Interviewer: The target is a phage protein from Clostridium botulinum, and the binder is a nanobody. Residues are numbered sequentially along each chain.
Target sequence: MSMNADFQVILKKENDKGEIIDKPLTIVCQSKNPARMVDFHCECIGKNGQMLVGTFVEKAVEENLIVSPKNLIEQINESENVIELYAEIMKEVAEFSDNPKRYRLAKETSKLKDKEQSNK
Starting nanobody: QVQLVESGGGSVQAGGSLRLSCVASGDISSIYNMGWFRQAPGKEREGVAALSTLLGITYYADSVKGRFTVSLDNAKNTVYLQMNSLKPEDTALYYCAARSGWMFVGGNPGFYSYWGQGTQVTVSA
Nothing here is measured in a lab; each effect is called from how a structure prediction model scores the modelled interface. The first round puts three swaps into the binder's CDR3 loop: F104H, V105F and G107E. What happens?

Designer: The trio is computed to be strongly unfavorable, so the starting design stays the incumbent. In it, F104 packs against the target's G49 and its backbone hydrogen-bonds to H41. V105 only grazes M51 and M90, and G107 has no steady contact. The model finds no reliable placement for the new side chains. Histidine is more polar than phenylalanine, which may suit the spot by G49 less well, but the three swaps can't be separated.

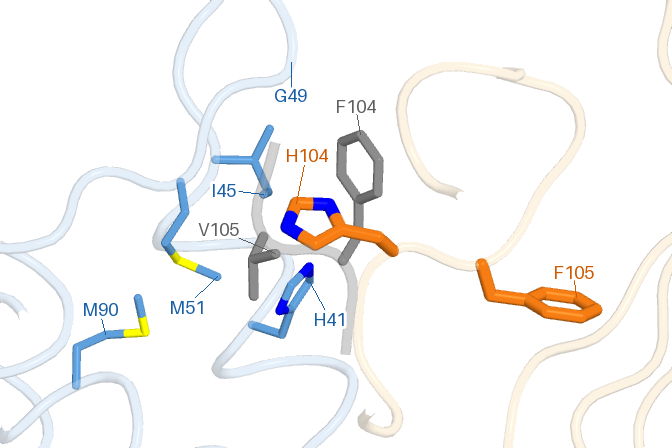
F104H and V105F in close-up, with the old side chains gray, the new ones orange, and target residues H41, I45, G49, M51 and M90 blue. These views use one predicted model apiece and draw its polar contacts as dashes; the text counts only contacts that most of the models share.

Interviewer: Next is a single CDR3 swap, G110W. Does a large ring belong there?

Designer: It is predicted to boost binding, and it becomes the incumbent. G110 has only a slight contact with the target's K91. W110 packs on A87 and K91, its side chain hydrogen-bonds to the backbone of A87, and its own backbone hydrogen-bonds to K91. The likely reason is simple: glycine has no side chain to offer, while tryptophan brings a broad surface.

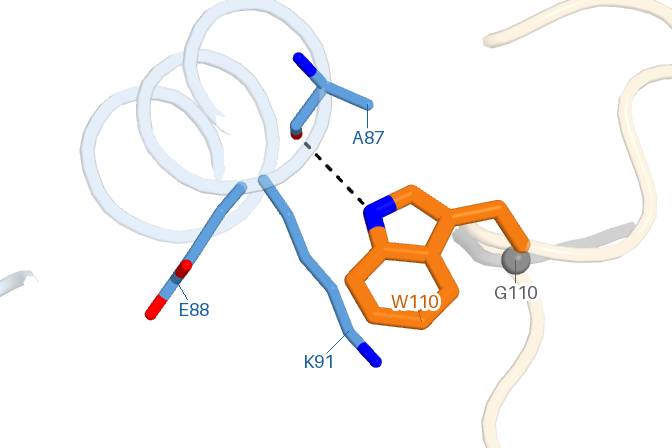
G110W in close-up, with target residues A87, E88 and K91.

Interviewer: Now two neighbors in CDR3 change together, W102F and M103F. Both positions stay hydrophobic. Is that enough?

Designer: No, a large predicted loss follows, and the incumbent is kept. W102 packs on the target's M37, V38, H41 and D98, while M103 packs on H41, F56 and A94. Both backbones also hydrogen-bond to D98. The model can't place either phenylalanine with confidence. Phenylalanine is smaller than tryptophan, so lost surface at 102 is a plausible cause, though the pair hides each swap's share.

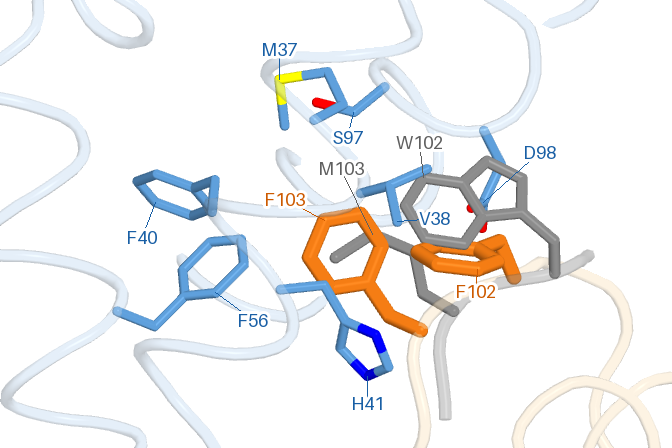
W102F and M103F in close-up, with target residues M37, V38, F40, H41, F56, S97 and D98.

Interviewer: This round isolates position 102, with W102Y alone. How does tyrosine do?

Designer: It is expected to be a much weaker binder, so W102 stays in the incumbent. Y102 still packs on V38 and D98 and keeps the backbone hydrogen bond to D98, but it loses M37 and H41. Elsewhere, W110 drops its contacts with A87, while Y60 gains a backbone hydrogen bond to N48. Tyrosine's smaller ring probably covers less of this patch.

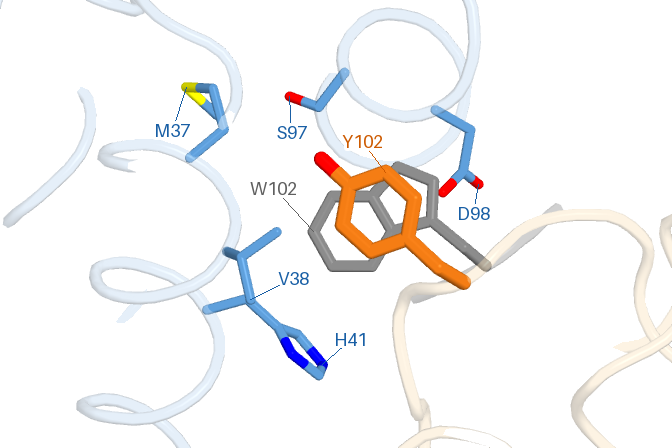
W102Y in close-up, with target residues M37, V38, H41, S97 and D98.

Interviewer: Three CDR3 swaps come next: R99L, W102V and V105S. What do they do together?

Designer: Together they are computed to be highly unfavorable, and the incumbent holds. R99 forms a salt bridge with the target's D98, which an uncharged leucine cannot make. Valine is also far smaller than the tryptophan it replaces. V105 has only light contact with M51 and M90. None of the new side chains settles into a dependable position, so the blame can't be divided.

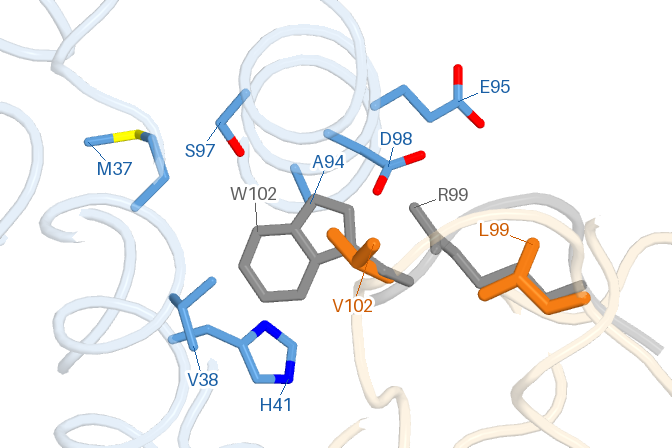
R99L and W102V in close-up, with target residues M37, V38, H41, A94, E95, S97 and D98.

Interviewer: Over to CDR1, with S30R. Does an added positive charge matter?

Designer: Binding is predicted to stay about the same, so the swap isn't carried forward. S30 lightly touches the target's R102, and R30 puts a second positive charge near it. Like charges repel, so no benefit is expected from that pairing, yet any penalty is too small to show.

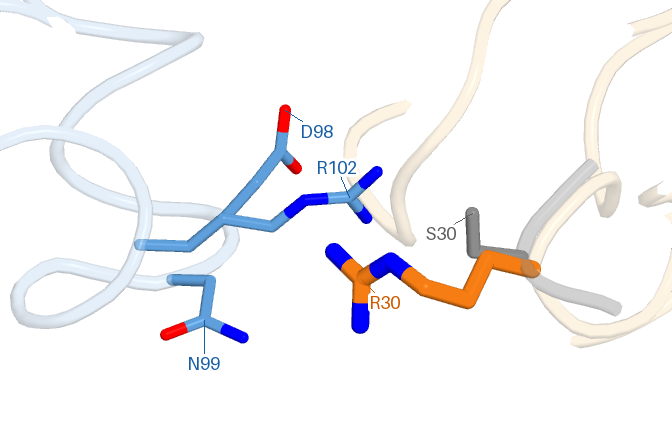
S30R in close-up, with target residues D98, N99 and R102.

Interviewer: Here Y59F in CDR2 joins R99N and F111P in CDR3. What is the result?

Designer: This one is a large predicted loss, and the incumbent remains. Y59 packs on N48, G49 and Q50; R99 holds its salt bridge with D98; F111 packs on V53, M90 and K91. The replacements have no trustworthy placement. Asparagine carries no charge to pair with D98, and proline lacks phenylalanine's aromatic ring, but which swap does the harm is unresolved.

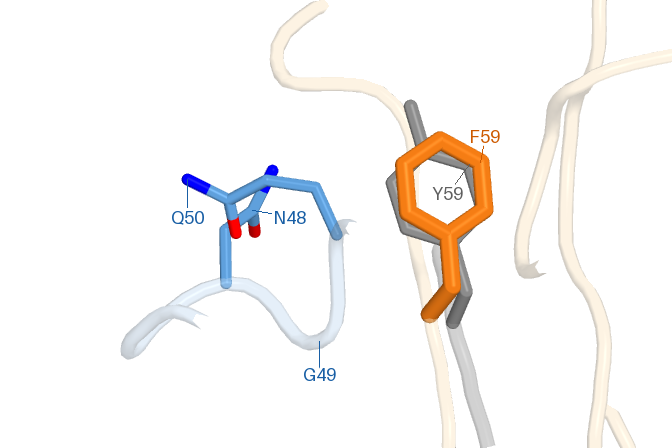
Y59F in close-up, with target residues N48, G49 and Q50.

Interviewer: A small one now, S100T in CDR3. Is one extra methyl group noticeable?

Designer: Hardly: the swap is computed to be neutral, and the incumbent is unchanged. S100 has a marginal contact with the target's D98, and T100 has the same. The two side chains are similar in size and polarity, which fits the flat result.

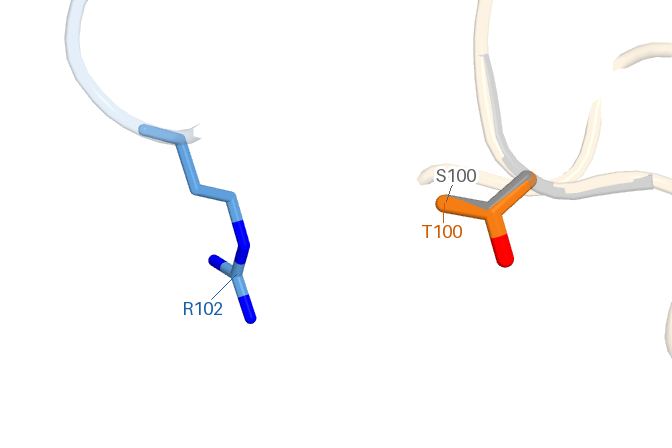
S100T in close-up, with target residue R102.

Interviewer: G106F places a ring on another CDR3 glycine. Does it repeat what G110W did?

Designer: It doesn't; F106 is predicted to diminish binding sharply, and G106 stays. The glycine sits lightly against G49 and Q50, and the model gives no clear position for the phenylalanine. A likely reading is that there is little room for a bulky side chain here.

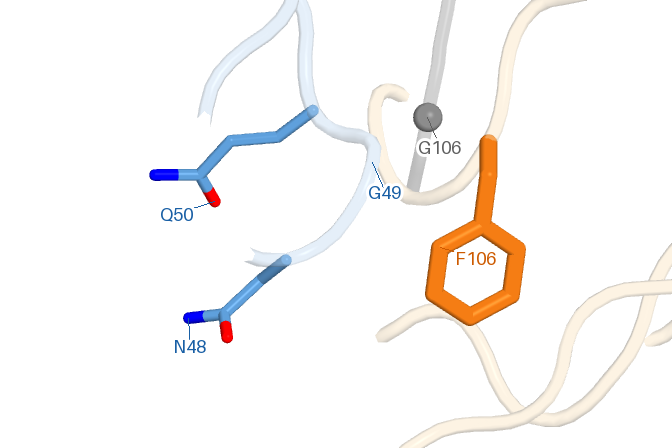
G106F in close-up, with target residues N48, G49 and Q50.

Interviewer: Positions 104 and 105 return, this time as F104Y with V105M. Better or worse?

Designer: Better: the pair is expected to be a stronger binder and becomes the incumbent. Y104 keeps F104's backbone hydrogen bond to H41 and its packing on G49, then adds packing on I45 and a side-chain hydrogen bond to the backbone of G49. M105 packs on M90 and A94, where V105 had little contact. M103 also gains M37 and S97. Tyrosine's hydroxyl and methionine's longer side chain plausibly both help, but the swaps aren't tested apart.

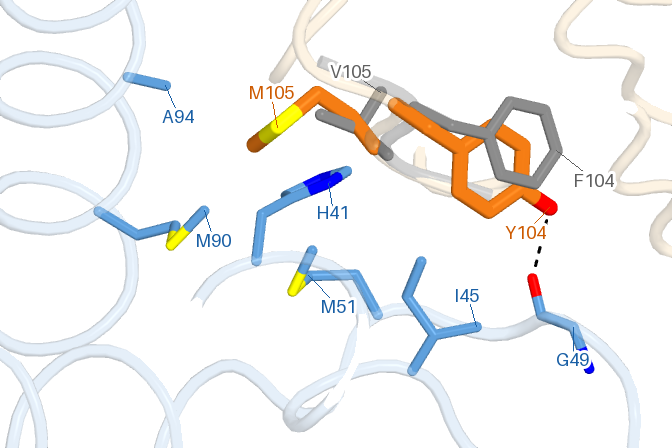
F104Y and V105M in close-up, with target residues H41, I45, G49, M51, M90 and A94.

Interviewer: I57W in CDR2 now comes with G106D in CDR3. What follows?

Designer: A large predicted loss, so neither swap is kept. I57 packs on the target's I45, and G106 lightly touches G49 and M51. Neither new side chain is placed reliably. Position 106 again does poorly with a side chain added, consistent with tight space, though I57W may share the blame.

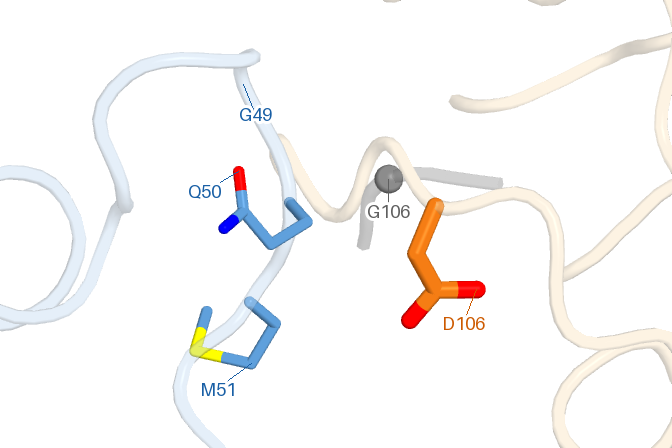
G106D in close-up, with target residues G49, Q50 and M51.

Interviewer: Three phenylalanines arrive at once: W102F, M103F and M105F. Does the improved incumbent tolerate them?

Designer: It doesn't; the triple is computed to be far less favorable, and the incumbent stands. W102 now also has a side-chain hydrogen bond to the backbone of S97, which phenylalanine, with no polar group, cannot replace. M103 packs on M37, H41, F56, A94, S97 and D98, and M105 on M90 and A94. The model offers no firm pose for the new rings, so their separate effects stay unknown.

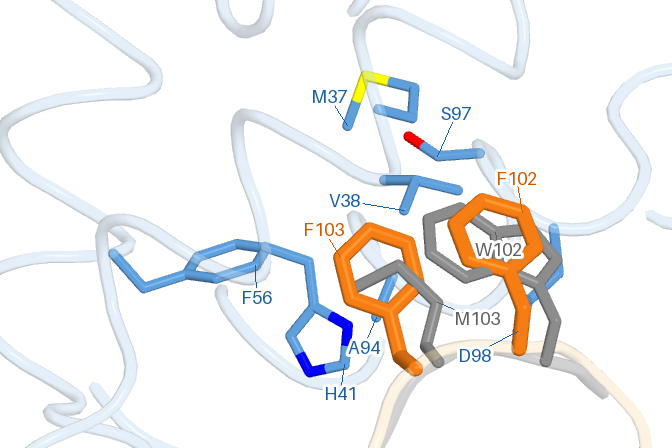
W102F and M103F in close-up, with target residues M37, V38, H41, F56, A94, S97 and D98.

Interviewer: W102Y comes back, paired with I57V in CDR2. Does the new background rescue it?

Designer: No, the pair is expected to be a much weaker binder, and the incumbent is retained. The local contacts don't explain why. Y102 keeps all of W102's contacts and adds packing on S97, V57 adds G49 to I45, and L55 gains H41. The visible losses lie elsewhere: W110's hydrogen bonds to A87 and K91, and F111's packing on V53.

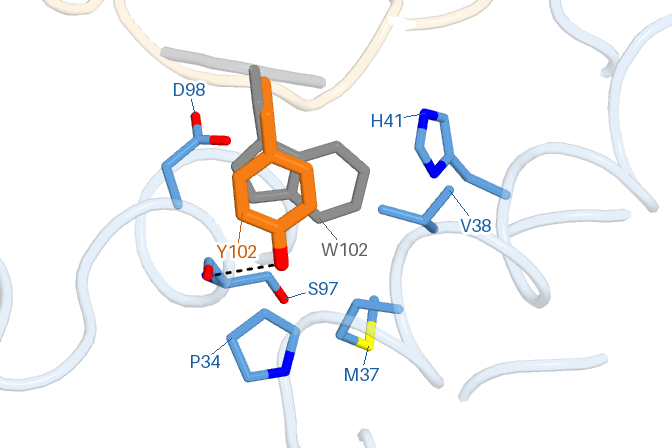
W102Y in close-up, with target residues P34, M37, V38, H41, S97 and D98.

Interviewer: Next, R99F and Y104F go in together. One removes a charge, the other a hydroxyl. What is the verdict?

Designer: They are predicted to diminish binding greatly, so R99 and Y104 both stay. F99 has no steady contact in place of the salt bridge with D98. F104 keeps the backbone hydrogen bond to H41 and the packing on G49, but loses I45 and the side-chain hydrogen bond to G49. W102 and M103 lose contacts too. The missing charge and hydroxyl are plausible causes, in unknown proportion.

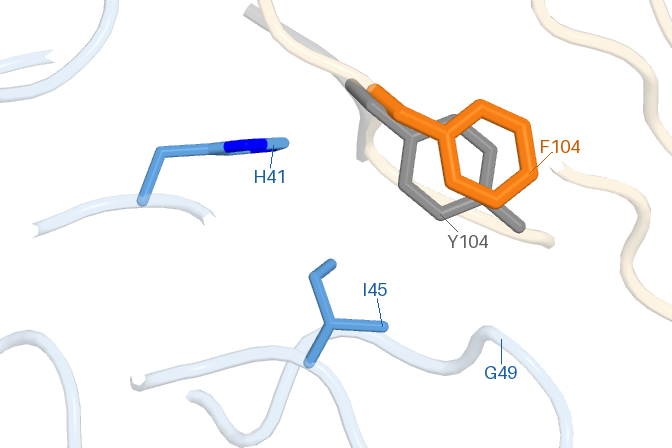
Y104F in close-up, with target residues H41, I45 and G49.

Interviewer: This round combines R99N, W102F and Y104Q. How does it fare?

Designer: Poorly, with a large predicted loss, and the incumbent is untouched. The swaps hit the salt bridge to D98, the tryptophan packed on M37, V38, H41 and D98, and the tyrosine packed on I45 and G49. No replacement has a confident position. Lost charge and aromatic surface would fit the result, but the round can't rank them.

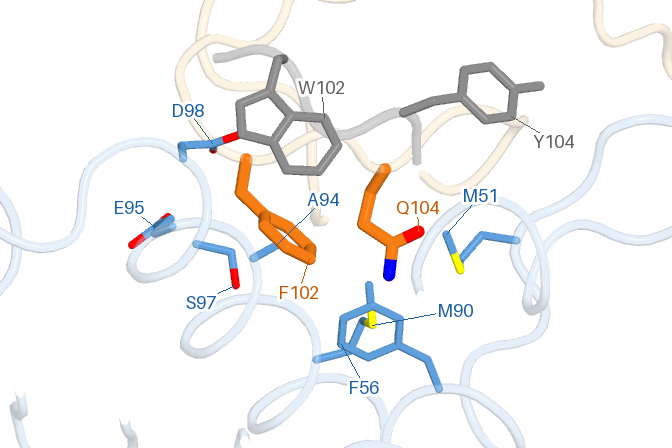
W102F and Y104Q laid onto the earlier design's pose, with target residues M51, F56, M90, A94, E95, S97 and D98.

Interviewer: I31V in CDR1 now joins M103F and N108F in CDR3. M103F has been seen only alongside W102F. What happens with W102 in place?

Designer: A large predicted gain, and the triple becomes the incumbent. F103 packs on H41, M51, F56, M90, A94 and S97, and keeps its backbone hydrogen bond to D98. N108 had no steady contact, whereas F108 packs on Q50 and V53. The backbones of M105 and G107 gain hydrogen bonds to M51 and Q50, although W110 loses its own to A87 and K91. Added aromatic surface is the likely reason. Position 31 touches nothing steadily before or after, but no swap is tested alone.

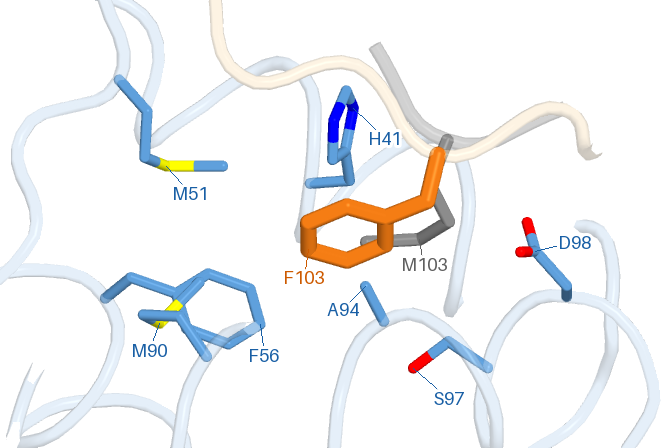
M103F in close-up, with target residues H41, M51, F56, M90, A94, S97 and D98.

Interviewer: I57V, M105Y and G107E form the next set. Do they add to that?

Designer: They don't; the set is computed to be strongly unfavorable and is dropped. V57 adds G49, and E107 packs on Q50 and hydrogen-bonds through its side chain to the backbone of M51. But Y105 trades M105's contacts with M51 and M90 for A94, and R99 loses its salt bridge with D98. Those losses may outweigh the new contacts, though the swaps can't be judged singly.

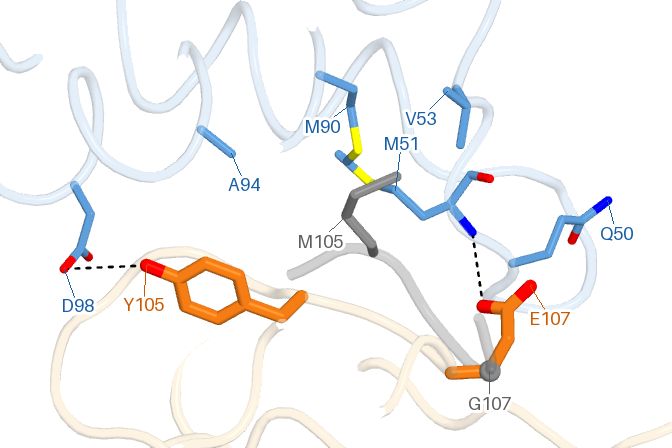
M105Y and G107E in close-up, with target residues Q50, M51, V53, M90, A94 and D98.

Interviewer: So which design is the overall best?

Designer: The one from the round with I31V, M103F and N108F, which also carries G110W, F104Y and V105M. It is predicted to bind far more strongly than the starting design.
Final nanobody: QVQLVESGGGSVQAGGSLRLSCVASGDISSVYNMGWFRQAPGKEREGVAALSTLLGITYYADSVKGRFTVSLDNAKNTVYLQMNSLKPEDTALYYCAARSGWFYMGGFPWFYSYWGQGTQVTVSA

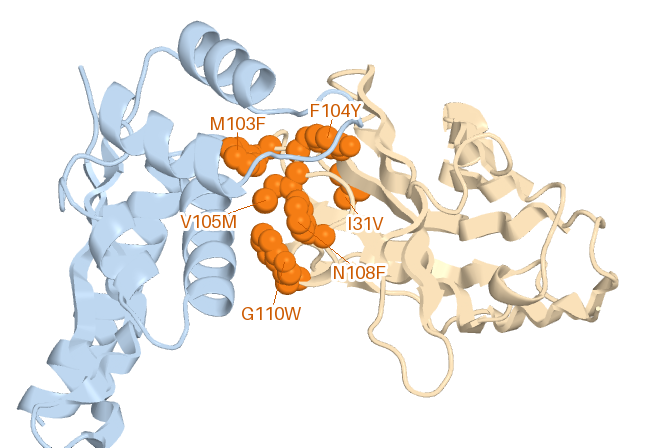
The whole final complex, with the target pale blue, the binder pale orange, and side chains that differ from the start as orange spheres.

Interviewer: What does this target want from a binder?

Designer: The predictions favor a CDR3 rich in large hydrophobic and aromatic side chains, plus one well-placed positive charge. W102 is the clearest requirement: tyrosine alone is costly there, and every round that replaces the tryptophan loses. R99 should stay positive to pair with D98, since each round without it also loses, always in company.

Phenylalanine at 103 looks good when W102 is kept. Tyrosine at 104 and methionine at 105 are favored as a pair, and phenylalanine at 108 belongs to a winning set. Tryptophan at 110 earns its place alone.

G106 should stay small, as phenylalanine alone does harm there. G107E appears only in losing sets, so it is best avoided, with some doubt. In CDR2, I57 and Y59 are safer kept, though their swaps are never isolated. S30R and S100T change little, so those positions offer little leverage on these predictions.